Reading a nanobody interface, side chain by side chain

An aspartate sits on a loop of our target, putting a negative charge right beside a phenylalanine. The target is a surface-adhesin protein E-like domain-containing protein from a Betaproteobacteria bacterium, and the sequence may be just one domain of it. The binder is a nanobody.

The target sequence: MRLTALGLTWVLLAGASPLTWAADWAAVGLFDQGTFYIDRDSIAREGEARKVWTMLDYRQPQHNSHGKTYRSTRSLQHIQCKTQQVKTLSLSFYSGARGSGDVLSSEGVIQDWQPIPPDSVVAKMARTVCGA

The starting nanobody: QVQLQESGGGLVQAGGSLRLSCAASGRTSGISTMAWFRQTPGKEREFVAAIQLIFEATLYADSVKGRLTISRGNAKNTVSLQMNVLKPDDTAVYYCAASSSFSIRGSYYWGQGTQVTVSS

The two are predicted to dock like this:
């Protein structure tokens, strides 16, 4: 009567799929050229402010000044909920719809705070992420 | 109460380039879209290009795609229109426009215009 332990090697929890943080892209509304999405799982609190990943999904291919074709963009938005202001922190261009395909470019963006335009997809985003 | 000042117009040979600039002043805090329109005598004002300032999303008229580029300028509330491979048909008065609307279909404040003339 003796327990022989052990070879705990990495019991890989091979049976445990981690819950991945899958994006939760929710359509917020239309803009002139397509559909605006937010990733509801990406909403981060920073005191009175919020950050959220957003996406523009274009109905038609778009062309940049270098002739490359893109179908969607993703951007990180910074929302000041108390003052109802917004700015873009980063912007990435994708060759495919809904953030698919190749990343054509990705860069940090420098903007000042801007008032949230009324009756816009940005206003709808702000209501959602500020807890309205 | 928004004032728009265009600059950079002039005379250029066909195939040449110009860079237009527009600066907004006055009550600018609510501007969310800036655009360029153009007009020839006897015709309606024609859309050229727009930029949505939050997402920096751009829109172009089909007649100018690949030749004209709208971008934010270096100074706050400034936009530029880089115009390359100019054609005689591009001859017009170019107007800067600004709107508080997220959509290009909104109401615009208008600049006074700058003449662009493409010869030969």
């Amino acid at each position: 009567m003796r327990l022989t332990a052990l070879g705990l090697t990495w019991v890989l929890l091979a049976g445990a799929s981690p819950l991945t943080w899958a994006a939760d892209w929710a359509a917020v509304g239309l803009f002139d050229q397509g559909t605006f999405y937010i990733d509801r799982d990406s909403i981060a609190r920073e005191g009175e402010a919020r950050k959220v990943w957003t996406m523009l999904d274009y109905r038609q291919p778009q062309h940049n000044s270098h002739g490359k074709t893109y179908r969607s963009t993703r951007s990180l938005q910074h929302i000041q909920c108390k003052t109802q202001q917004v700015k873009t922190l980063s912007l990435s261009f994708y060759s495919g719809a809904r953030g698919s395909g190749d990343v054509l470019s990705s860069e940090g963006v420098i903007q000042d705070w801007q008032p949230i335009p009324p009756d816009s997809v940005v206003a709808k985003m702000a209501r959602t992420v500020c807890g309205a | 109460q928004v004032q728009l000042q265009e600059s950079g117009g002039g005379l250029v040979q066909a195939g040449g380039s110009l860079r237009l600039s527009c600066a907004a002043s006055g009550r600018t805090s609510g501007i969310s879209t800036m655009a360029w329109f153009r007009q020839t005598p006897g015709k309606e004002r024609e859309f050229v290009a727009a930029i949505q300032l939050i997402f920096e999303a751009t829109l172009y008229a089909d007649s100018v795609k690949g030749r004209l580029t709208i971008s934010r300028g270096n100074a706050k509330n400034t936009v530029s229109l880089q115009m390359n491979v100019l054609k005689p048909d591009d001859t017009a008065v170019y107007y800067c426009a600004a709107s508080s609307s997220f959509s290009i279909r909104g109401s615009y404040y208008w600049g006074q215009g700058t003449q662009v003339t493409v010869s030969s």

Every structure and binding outcome here is a computer prediction, with nothing measured in the lab. Residues are numbered sequentially along each chain, without an antibody numbering scheme. Changes are always to the nanobody, and each design is compared with the parent sequence, the best one so far.

The first design is Leu59Ile + Phe102Ala. Leu59, in CDR2, rests against the target's Gln33, while Phe102, in CDR3, covers its Pro117, Ser120, Val121 and Val122. Predicted affinity falls sharply, and no reliable complex emerges. Stripping a ring from that largely nonpolar patch is the likelier cause, though the two changes are not separated.

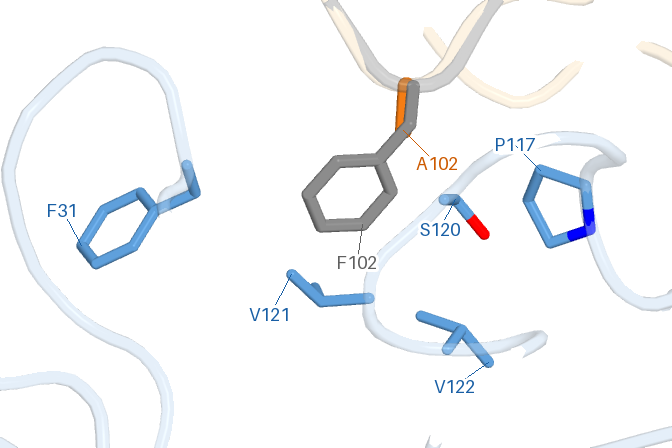
Phe102Ala laid onto the parent's pose near Pro117, Val121 and Val122, with the old side chain gray, the new one orange and target residues blue. These views use one predicted model apiece and draw its polar contacts as dashes; only those that persist from model to model count as bonds in the text.

Next comes Ser29Gly + Glu56Leu. Ser29, in CDR1, grazes the target's Pro115, and Glu56, in CDR2, brushes its Val109 and Gln111. The pair is expected to hurt. The leucine meets the target's Leu91 and Val109, but backbone hydrogen bonds from nanobody Ile54 to Gln111 and Thr58 to Gln33 disappear, perhaps outweighing the added packing.

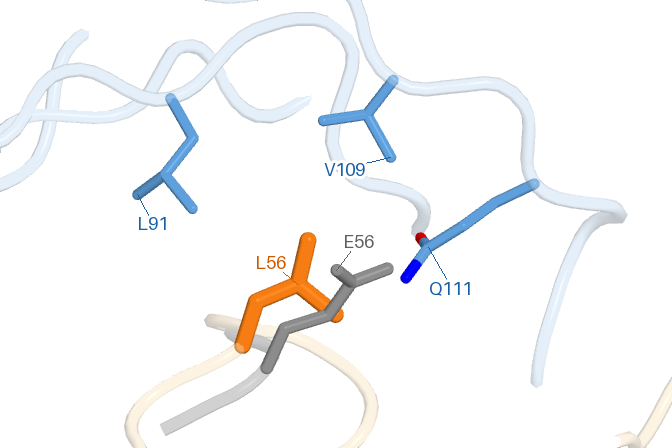
Glu56Leu with the target's Leu91, Val109 and Gln111.

Thr58Glu replaces a CDR2 residue that has a backbone hydrogen bond with the target's Gln33. Predicted binding is stronger, and this becomes the parent sequence. The glutamate lies against the target's Asn64 and Ser65, hydrogen bonding to both the backbone and side chain of the serine. Its extra length probably brings these donors within reach.

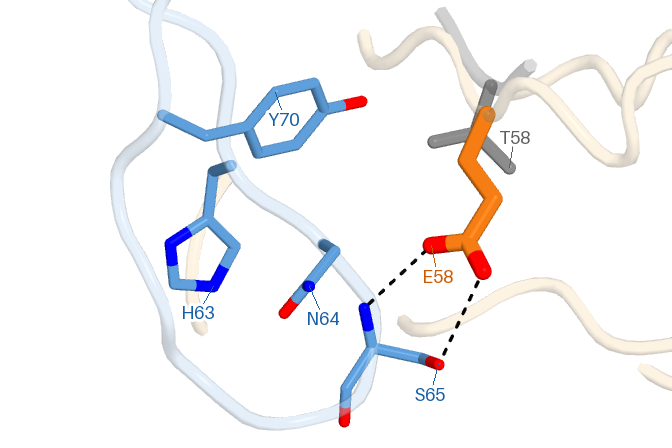
Thr58Glu with the target's His63, Asn64 and Ser65.

In Ser29Thr + Ile104Leu, the serine only skims the target's Pro115, and Ile104, in CDR3, makes a backbone hydrogen bond with the target's aspartate, Asp32. The design ranks lower. Threonine now packs against Pro115, and leucine keeps the bond while leaning on Asp32, so the contacts do not explain the drop.

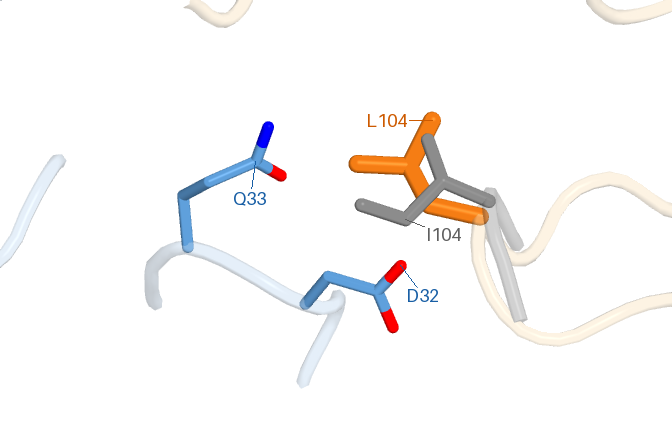
Ile104Leu with the target's Asp32 and Gln33.

Ser29Trp puts a much larger side chain at that same light contact with Pro115. Predicted affinity rises, and the change is carried forward. Tryptophan spreads across the target's Gln85, Gln114 and Pro115. Flat rings pack well against proline and glutamine, and this one likely covers surface that smaller residues leave exposed.

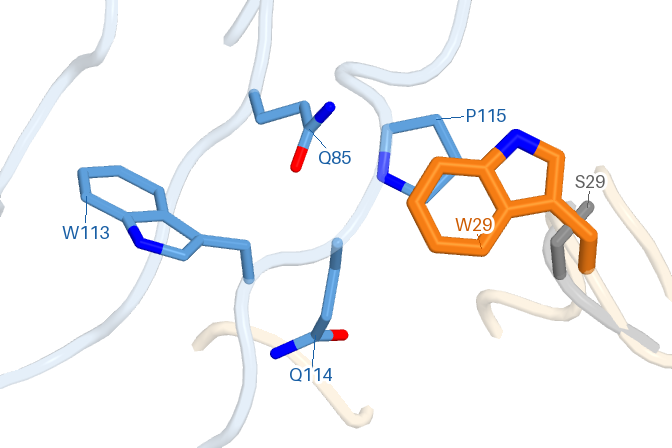
Ser29Trp with the target's Gln85, Gln114 and Pro115.

Leu59Tyr + Ser103Glu alters the leucine resting on the target's Gln33 and a CDR3 serine hydrogen bonded to its Asp32. The combination is computed to be favorable, and both changes join the parent sequence. Tyrosine keeps Gln33 and adds packing and a hydrogen bond with the target's Tyr58. Glutamate lies against the target's Phe31 and Asp32 and bonds to the aspartate's backbone, despite their like charges. Nanobody Phe102 also reaches Phe31, while Ile104 loses its backbone bond. Either change could account for the gain.

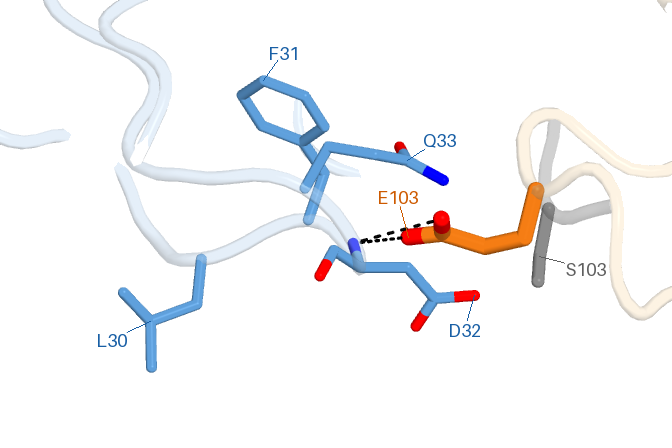
Ser103Glu with the target's Phe31, Asp32 and Gln33.

Glu58Arg + Arg105Phe swaps out the glutamate bonded to the target's Ser65 and a CDR3 arginine that forms a salt bridge with its Asp32. Predicted binding is far weaker, with no dependable placement of the nanobody. Arginine cannot accept hydrogen bonds as glutamate does, and phenylalanine cannot pair with a charge, so either could contribute.

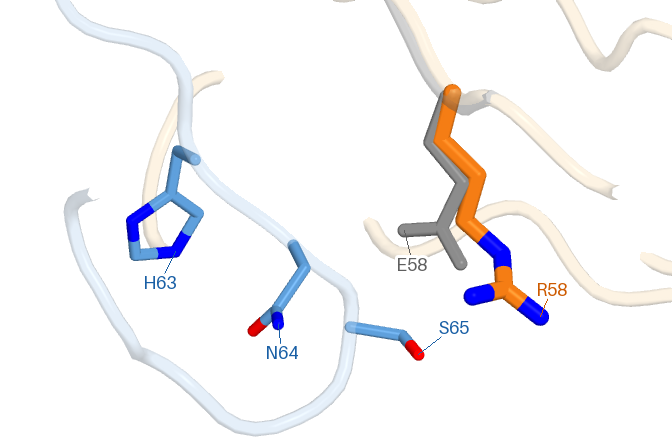
Glu58Arg laid onto the parent's pose near the target's His63, Asn64 and Ser65.

Phe55Tyr adds a hydroxyl to a CDR2 ring nestled among the target's Phe36, Leu56, Gln77 and Val122. The design ranks far lower, and its binding arrangement is uncertain. This mostly hydrophobic pocket may have no room for the hydroxyl, or no suitable partner for it.

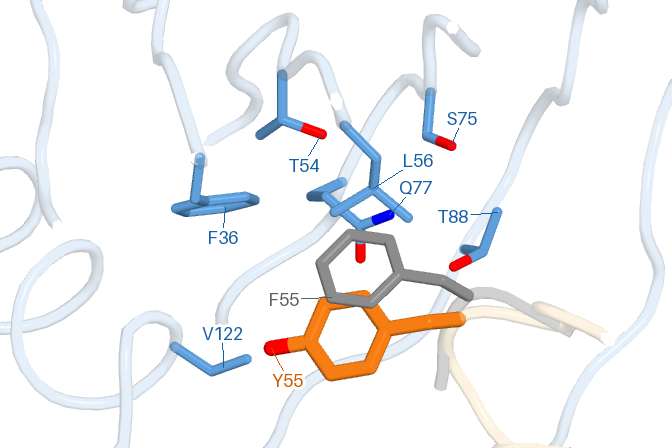
Phe55Tyr laid onto the parent's pose among the target's Phe36, Leu56, Gln77 and Val122.

With Tyr59Lys, a flexible, charged chain replaces the ring that contacts the target's Gln33 and Tyr58. Predicted affinity falls. Lysine just brushes Gln33, and the lost packing and hydrogen bond with Tyr58 are the probable cost.

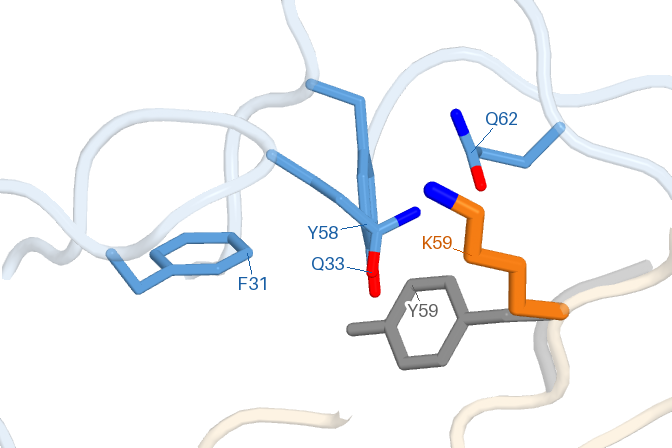
Tyr59Lys with the target's Gln33 and Tyr58.

Glu103His changes the residue that lies on the target's Phe31 and bonds to the backbone of Asp32, close to its negative side chain. This is expected to hurt badly. The nanobody shifts, leaving histidine with only a glancing contact at the target's Thr88. Nanobody Phe102 loses Phe31, and Arg105 loses its salt bridge. Glutamate's hold on the loop may matter more than the charge repulsion.

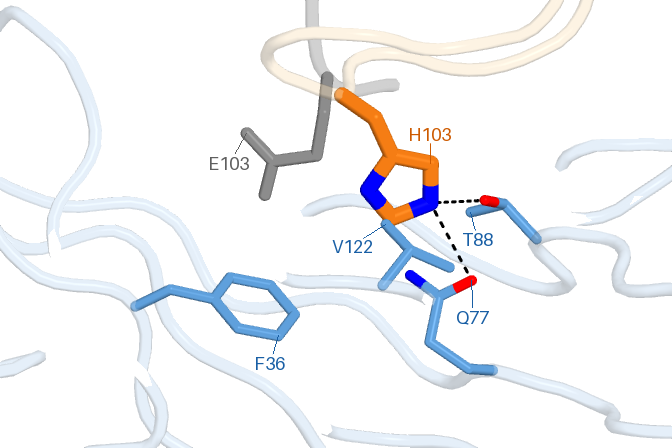
Glu103His, with the parent laid onto the new pose, near the target's Phe36, Gln77 and Thr88.

Ser32Tyr enlarges a CDR1 residue that scarcely reaches the target's Pro117. It is computed to be unfavorable. Tyrosine packs on Pro115 and Pro117 and bonds to the Pro115 backbone, but the nanobody moves. Its Thr28 and Gly30 gain backbone bonds to the target's Gln114, while its Ile54 loses contact with Val86, and both Ile54 and Glu56 lose bonds to Gln111. The new CDR1 contacts seem to come at CDR2's expense.

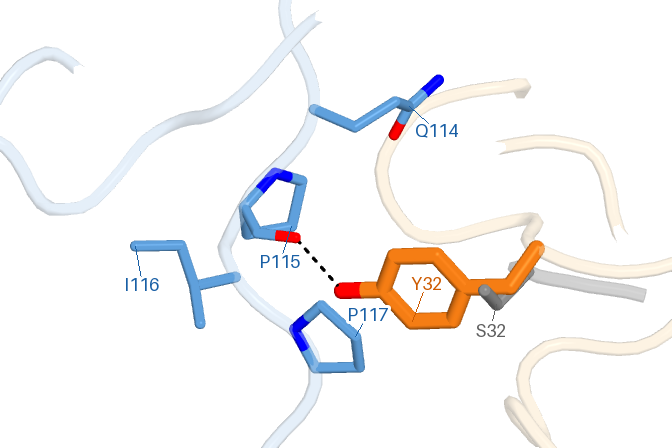
Ser32Tyr with the target's Gln114, Pro115 and Pro117.

Tyr59Asn tries a short polar residue in place of the ring lying against the target's Gln33 and Tyr58. Predicted binding is weaker. Asparagine makes only faint contact with the target's Gln33 and Gln62. As with lysine, polarity alone apparently cannot replace a ring that reaches Tyr58.

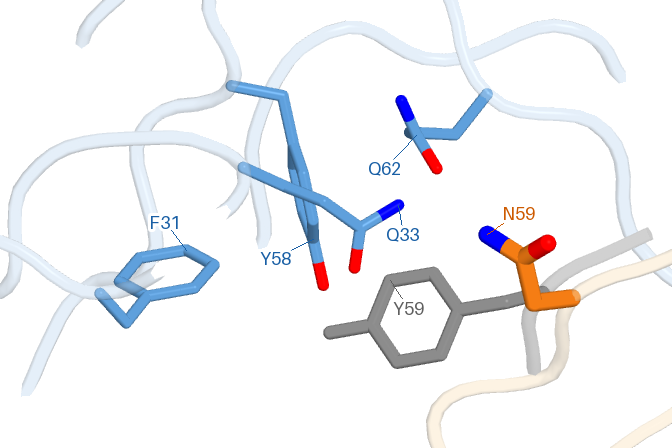
Tyr59Asn with the target's Gln33, Tyr58 and Gln62.

Arg105His replaces the arginine that packs against the target's Asp32 and pairs with its charge. Predicted affinity is about the same, so the parent sequence stays. Histidine keeps the packing without the salt bridge, suggesting that the bridge adds little. That also casts more suspicion on Glu58Arg in the earlier pair, though phenylalanine may behave differently from histidine.

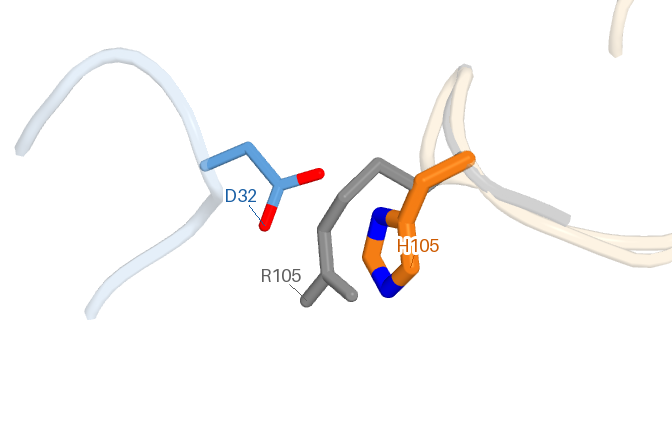
Arg105His with the target's Asp32.

Ser32Thr + Phe55Tyr combines a change at the light contact with the target's Pro117 and one in the pocket lined by its Phe36, Leu56, Gln77 and Val122. The design ranks much lower and yields no trustworthy complex. Phe55Tyr does the same alone, so this says little about the threonine.

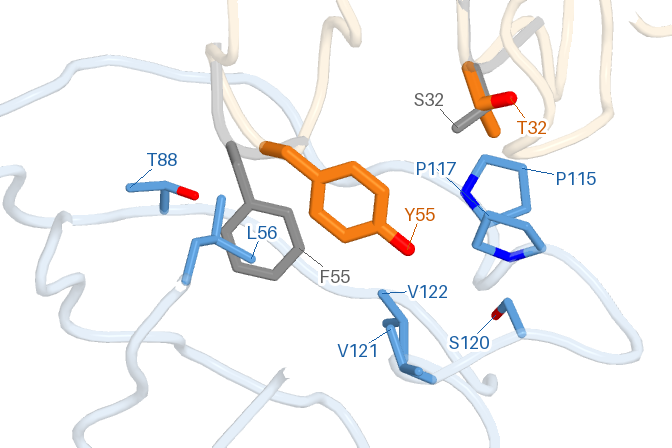
Ser32Thr + Phe55Tyr laid onto the parent's pose near the target's Leu56, Pro117 and Val122.

Phe55Leu puts a smaller hydrophobic side chain where the ring sits in that pocket. Predicted affinity falls steeply. Leucine still touches the target's Phe36, Leu56 and Val122 but misses Gln77. Elsewhere, nanobody Tyr59 loses the target's Tyr58, and Phe102 loses Phe31. Together with the tyrosine result, this suggests a pocket that needs both phenylalanine's shape and its nonpolar character.

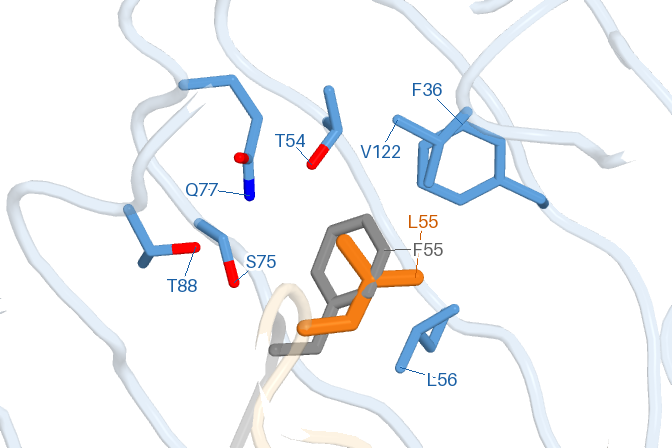
Phe55Leu among the target's Phe36, Leu56, Gln77 and Val122.

Ile104Val trims a residue that now only skirts the target's Gln33. The design ranks about level, and the change is not kept. Valine makes the same marginal contact, so the missing carbon probably does little at the interface.

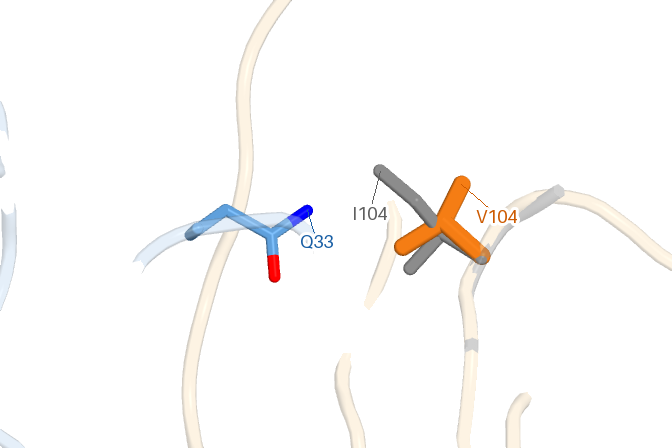
Ile104Val with the target's Gln33.

The best design overall carries Ser29Trp + Thr58Glu + Leu59Tyr + Ser103Glu. Its predicted binding is far stronger than the starting nanobody's, and its interface is modelled with confidence.

Its sequence: QVQLQESGGGLVQAGGSLRLSCAASGRTWGISTMAWFRQTPGKEREFVAAIQLIFEAEYYADSVKGRLTISRGNAKNTVSLQMNVLKPDDTAVYYCAASSSFEIRGSYYWGQGTQVTVSS

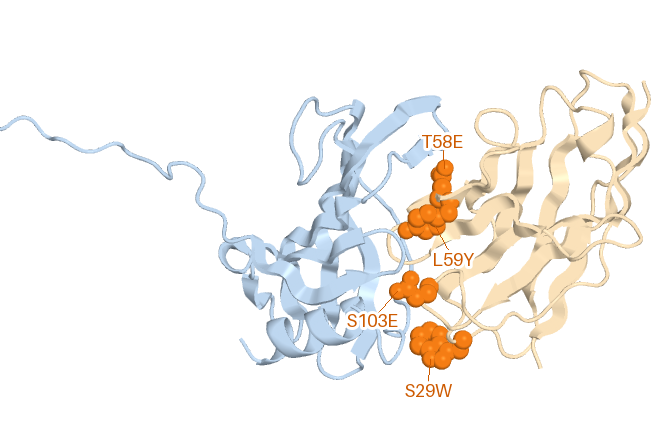
The final complex, with the target pale blue, the nanobody pale orange and the side chains that differ from the start as orange spheres.

Against this target, the predictions favor a hydrophobic center built on nanobody Phe55, with no added hydroxyl and no loss of size. Ile54 and Phe102 join it around the target's Val122, although Ile54 is never changed and Phe102 only as part of a pair. Around that center, they favor a broad ring at nanobody position 29 for the target's Pro115 and nearby glutamines, and tyrosine at 59 for the target's Tyr58. They also favor glutamates at nanobody positions 58 and 103, bonding to the target's Ser65 and the backbone of its Asp32.

There is some freedom in CDR3, where valine at 104 or histidine at 105 leaves predicted binding about unchanged. The predictions argue against lysine or asparagine at 59, histidine at 103 and tyrosine at 32. More generally, they disfavor new contacts that come at the price of CDR2's hydrogen bonds to the target's Gln111.